Tuning a minibinder against a PF07892 family protein

The target is a PF07892 family protein from Bacillota, or possibly one domain of it. Its binding site combines strands bearing small polar and positively charged side chains, a helical surface with exposed hydrophobic groups, and neighbouring loops.

Target sequence: MKDIVCIVCPVGCRISVDEENDYKVIGNKCPKGSNYGKKELTFPTRTITSTVKIKNAIHNRLPVKTSSEIPKNMIFDIMRELNKIEVISPIKVGDVILENVLDTGANIVASRDM

The binder is a helical miniprotein of 91 residues that meets the site mainly through its first two helices.

Starting design: SLDEFVNQVFWHLFDMFPEKADVDTAYSAIDYIEDKYEQFMEENGSGFSDDELLEVQLSIARKGLYKFFGDDLSSDEIELLMKNVRKYMNQ

The predicted pose of the binder on its target:
């Protein structure tokens, strides 16, 4: 069980979320608190597949991916970081393009040789 | 920018259609978009608003997506992807 404060309305209910029982919520005073508790703990993650700019190659963009899953709500910020990056050929698949992107613990790695 | 636009197309392909997207096909679509947009800019020069340029990018992307993903994605799926890219670019 994990205790959190529901912020859906001004009441500020203290709720308990059972991570081991399908994220069931206890202590909510309305149905919206149940949804809030589940969504807060079901922190969605994704592997990002994207591109960065590359020079001295036959293509202008290098395919990259995250080495591990990152929080879905950080995708926007990570893609903005990728738009700032320029690398120079040659690049090998698996090369780390950016380490620990935005403190997520994930690296940006090349997904194709160039 | 074109760089931001093509990254959104690439990312949305894998996010929305993970079972149909593959890196090589998505990459071919990106190359098409970049090549055709650069050709457009060379032939037509400056004087376009950001909104007009986005519509050019979307028009080119539609053609690229049909060319490379037309056997895998329906027209409705392609238009949905383009709607999502437009939404991002208009932030």

All structures and outcomes here are computed rather than measured, with each effect judged by comparing how modelled interfaces score. Each trial mutates the reference, meaning the best design so far. Mutations always belong to the binder, and target residues are identified as such.

What does Tyr27Leu do in the binder's second helix? Prediction: the modelled interaction gets much stronger. Tyrosine lies against target His59, Arg61, Pro63 and Met114 and hydrogen bonds to the Arg61 backbone. Leucine keeps only His59 and Pro63, but binder Ile30 now meets target Arg61, while binder Asp31 and Tyr88 gain hydrogen bonds to the target's Asn60 backbone and Arg80, respectively. A smaller hydrophobic side chain may let the helix settle better. This variant becomes the reference.

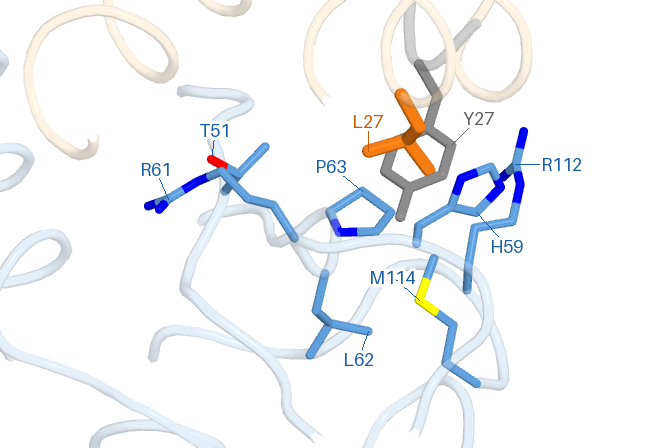
Tyr27Leu near target His59, Arg61 and Pro63, with the old side chain gray, the new one orange and target residues blue. Each close-up shows one of several predicted models, with close polar atoms joined by dashes; some don't hold up in repeat predictions, and the text doesn't count them.

How do Glu4Met and Gln8Glu fare together in the first helix? Prediction: the pair scores about level with the reference. Glu4 only grazes target Asn83, whereas methionine reaches target Phe76, Met79 and Arg80. Binder position 8 shifts from target Phe76 to Met79. The mutations could be neutral or could offset each other, and the pair is not kept.

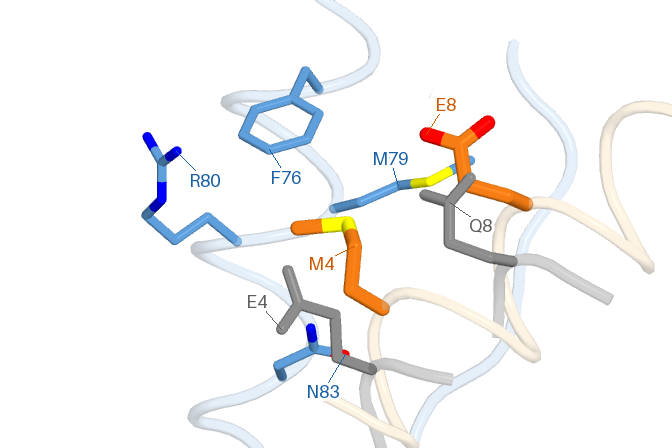
Glu4Met and Gln8Glu beside target Phe76, Met79, Arg80 and Asn83.

What about Glu34Ala in the second helix? Prediction: the modelled interaction is essentially unchanged, and the reference stays. Alanine gives up a hydrogen bond to target Asn60 and a salt bridge with target Arg61. These bonds may earn little more than it costs to pull the glutamate away from water.

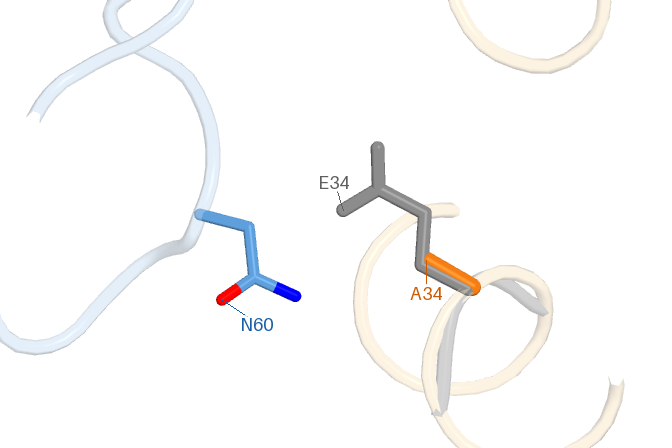
Glu34Ala beside target Asn60, with the old binder overlaid on the new pose.

Does Asp3Thr, early in the first helix, matter? Prediction: expected affinity falls. Aspartate forms salt bridges with target Lys53 and Arg61, while the uncharged threonine rests against target Asn83. This basic patch appears to want a negative partner.

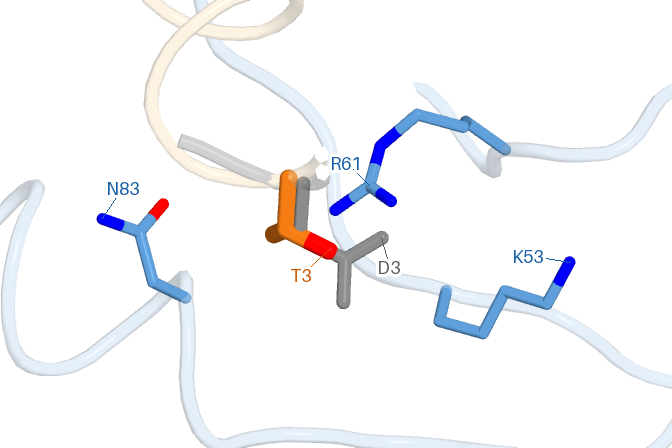
Asp3Thr with target Lys53, Arg61 and Asn83.

What follows from Leu27Lys? Prediction: the variant scores far below the reference. The binder can no longer be placed reliably, so its new contacts are unknown. A charged amine is plausibly a poor substitute for leucine against target His59 and Pro63, especially with target Arg61 nearby.

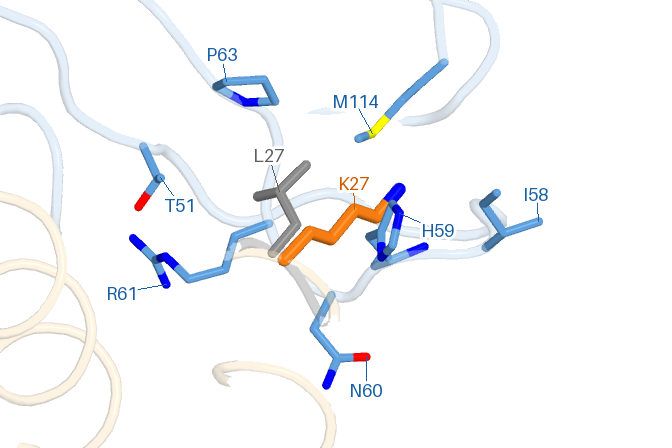
Leu27Lys overlaid on the earlier pose, near target His59, Arg61 and Pro63.

How does the first helix respond to Trp11Pro? Prediction: the modelled interaction gets much weaker. Tryptophan spreads across target Ile75, Phe76 and Met79, while proline hardly reaches target Thr49 and Met79. Proline also lacks the backbone hydrogen that helical bonding needs, so distortion may compound the lost hydrophobic cover.

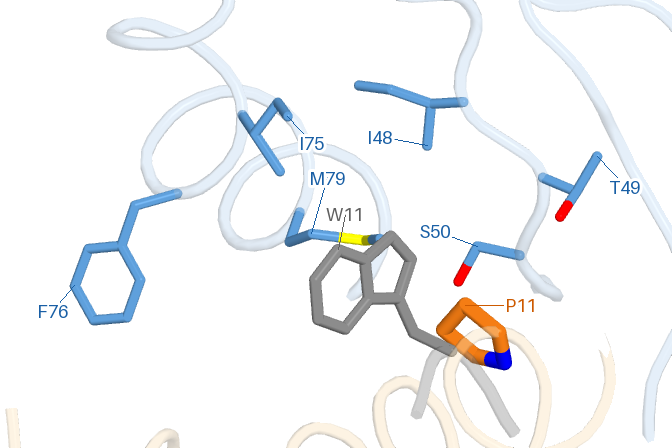
Trp11Pro facing target Thr49, Ile75, Phe76 and Met79.

What happens with Asn7Leu, one helical turn earlier? Prediction: computed affinity falls sharply. Asparagine hydrogen bonds to target Ser50, Thr51 and Asn83, including the Thr51 backbone. Leucine is similar in size and still touches target Met79, but its side chain cannot make these bonds, probably leaving polar groups without partners.

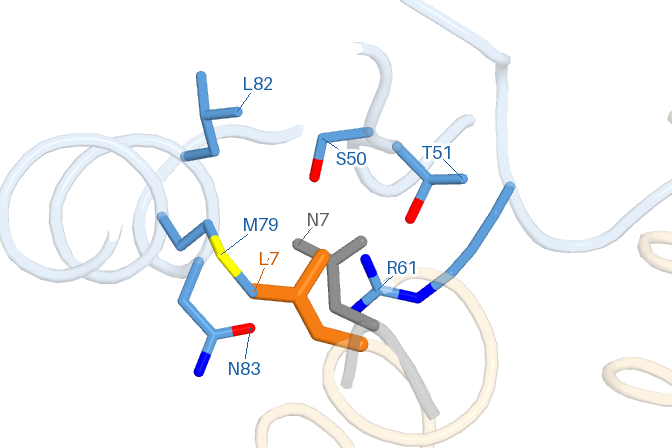
Asn7Leu among target Ser50, Thr51, Met79 and Asn83.

Where do Leu27Phe and Ile30Glu take the design? Prediction: together they score far below the reference. No dependable bound arrangement emerges. An aromatic ring may crowd the spot by target His59 and Pro63, and glutamate may fail to replace isoleucine's packing against target Arg61, but the effects cannot be separated.

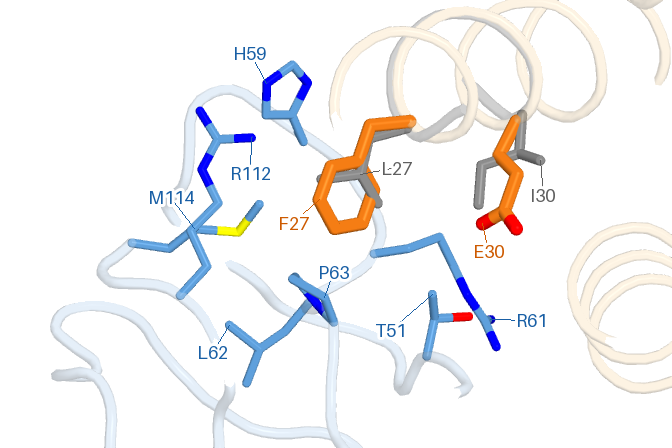
Leu27Phe and Ile30Glu near target His59, Arg61 and Pro63.

What is the effect of Asn7Tyr? Prediction: a much weaker modelled interaction. The ring lies against target Ser50, Ile75 and Met79, but asparagine's hydrogen bonds vanish, and binder Trp11 loses contact with target Phe76 and Met79. Tyrosine's hydroxyl probably sits too far out to serve the same partners.

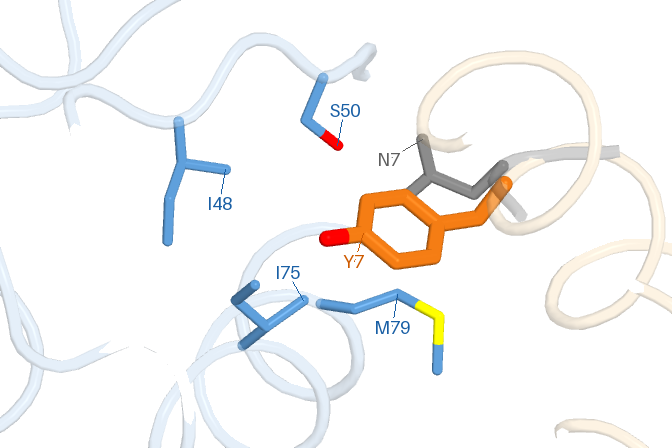
Asn7Tyr near target Ser50, Ile75 and Met79, with the old binder overlaid on the new pose.

How does Glu4Ala combine with Leu27Phe? Prediction: expected affinity falls steeply. Alanine, like glutamate, only brushes target Asn83. Phenylalanine adds target Thr51, Arg61 and Met114 to leucine's contacts, but binder Ile30 loses target Arg61, and binder Asp31 loses its packing on target His59 and its bond to the Asn60 backbone. The resemblance to the starting tyrosine suggests that bulk is the problem, though neither mutation is isolated.

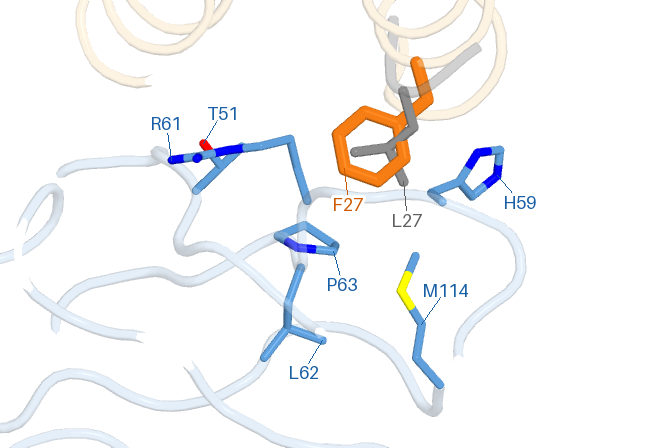
Leu27Phe against target Thr51, His59, Arg61, Pro63 and Met114.

And Glu4Phe with Asn7Thr? Prediction: this pair scores far below the reference. Phenylalanine leans on target Arg80 and Asn83. Threonine hydrogen bonds to target Arg61 and Asn83 but misses Ser50 and Thr51. Losing those strand bonds fits the other results at binder position 7, although phenylalanine may share the blame.

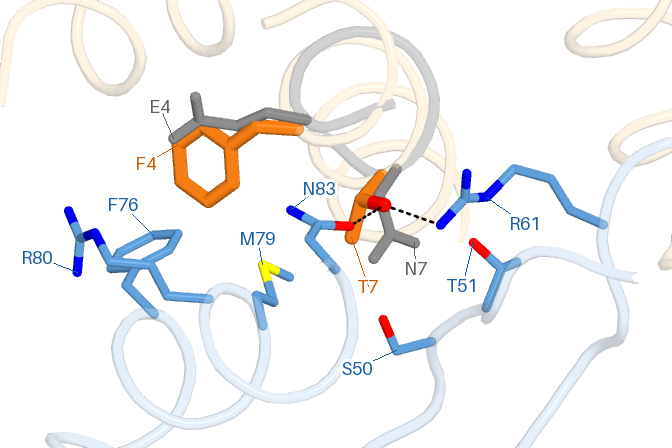
Asn7Thr and Glu4Phe with target Ser50, Thr51, Arg61, Arg80 and Asn83.

What does Gln8Ile change? Prediction: the modelled interaction weakens. Glutamine sits against target Phe76, while isoleucine only skims target Met79, and binder Trp11 also loses its Phe76 contact. The branched side chain may lack the reach to benefit from this hydrophobic surface.

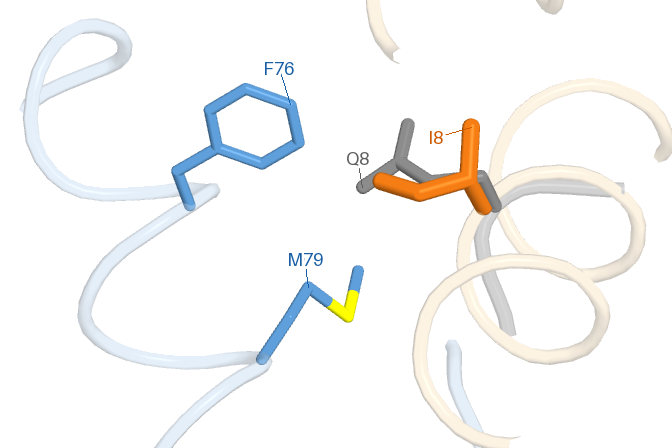
Gln8Ile near target Phe76 and Met79, with the old binder overlaid on the new pose.

How does Asp3Met compare? Prediction: computed affinity falls a long way. The salt bridges with target Lys53 and Arg61 give way to glancing contacts. As with threonine, losing the negative charge is the likely cause.

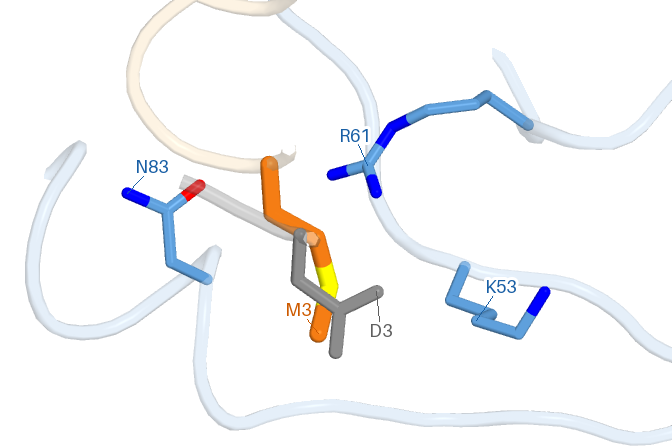
Asp3Met beside target Lys53, Arg61 and Asn83.

What comes of Trp11Met? Prediction: the variant scores below the reference. Methionine retains target Met79 but loses Ile75 and Phe76. The cost is smaller than with proline, perhaps because methionine suits a helix and supplies part of the ring's hydrophobic cover.

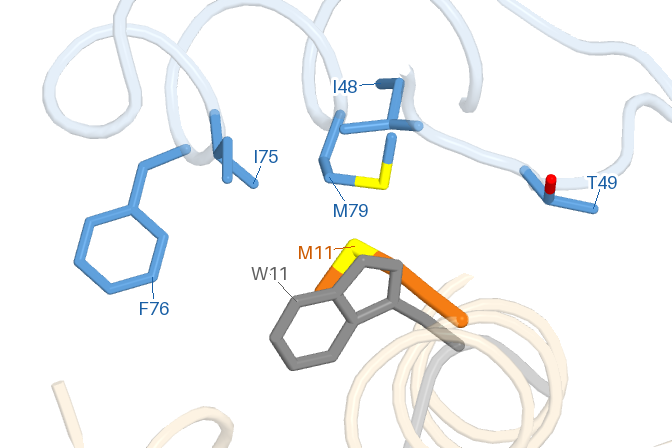
Trp11Met facing target Ile75, Phe76 and Met79.

What does Glu4Met do alone? Prediction: expected affinity rises, and this variant becomes the reference. A marginal contact with target Asn83 is replaced by packing against target Phe76, Met79 and Arg80, where a flexible nonpolar chain seems to fit well. Since the same mutation brings no gain alongside Gln8Glu, that partner probably cancels its benefit.

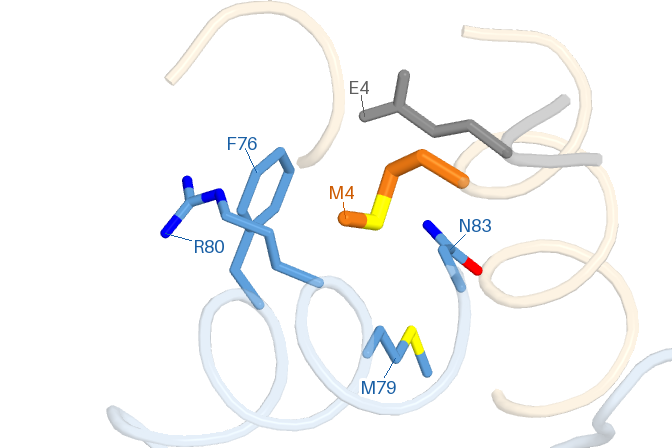
Glu4Met with target Phe76, Met79, Arg80 and Asn83.

With Leu27 and Met4 in the binder, what does Glu34Tyr do? Prediction: the modelled interaction becomes far weaker. Tyrosine touches target Asn60 and Arg61, trading the Arg61 salt bridge for a hydrogen bond, and binder Asp3 loses its salt bridge to target Lys53. Because alanine is tolerated in the earlier reference, disruption by the bulky ring is a likelier explanation than lost charge.

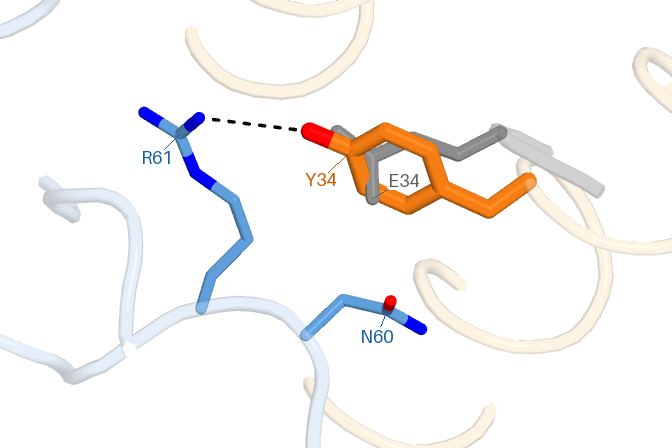
Glu34Tyr beside target Asn60 and Arg61.

How does Ile30Lys fare in the second helix? Prediction: it scores far below the reference. Isoleucine makes only light contact with target Arg61 in this reference, and the variant has no trustworthy placement. Repulsion between lysine and that arginine is a reasonable guess.

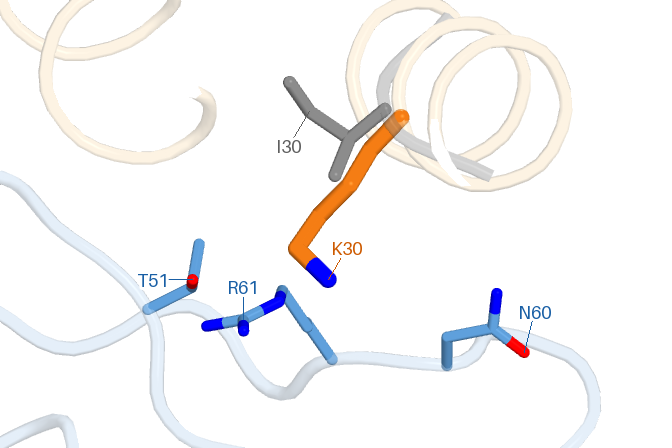
Ile30Lys overlaid on the earlier pose, near target Thr51, Asn60 and Arg61.

What about Phe14Gln in the first helix with Tyr88Ala in the fourth? Prediction: computed affinity rises, and both mutations are kept. Glutamine settles against target Thr49, which phenylalanine scarcely reaches. Tyrosine grazes target Lys72 and Phe76, and alanine only Phe76. These small shifts do not clearly explain the gain, and neither mutation can be credited alone.

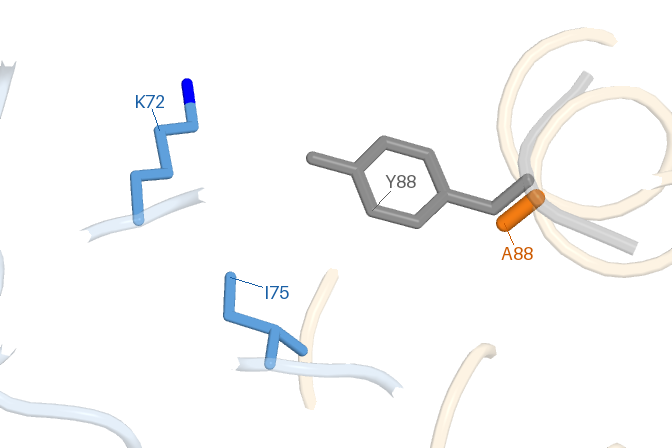
Tyr88Ala near target Lys72 and Ile75.

The best design overall carries Glu4Met, Phe14Gln, Tyr27Leu and Tyr88Ala. It scores far above the start, and its interface is predicted with confidence.

Final design: SLDMFVNQVFWHLQDMFPEKADVDTALSAIDYIEDKYEQFMEENGSGFSDDELLEVQLSIARKGLYKFFGDDLSSDEIELLMKNVRKAMNQ

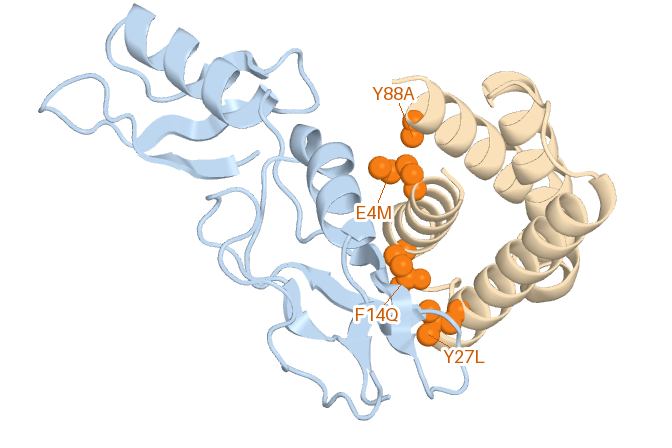
The final complex, with the target pale blue, the binder pale orange and side chains that differ from the start as orange spheres.

On the binder's first helix, the predictions favor a negative charge at position 3 for target Lys53 and Arg61, and asparagine at 7 to hydrogen bond with target Ser50, Thr51 and Asn83. They favor methionine at 4 and tryptophan at 11 to cover the hydrophobic surface around target Met79, with glutamine retained at 8. On the second helix, they favor a compact hydrophobic leucine at 27 against target His59 and Pro63, with isoleucine retained at 30. Binder Gln14 and Ala88 are supported only as a pair.

The predictions argue against proline at binder position 11, lysine at 27 or 30, and aromatic bulk at 7, 27 or 34. At this site, they tend to favor side chains that match the local chemistry and leave room for their neighbours' contacts.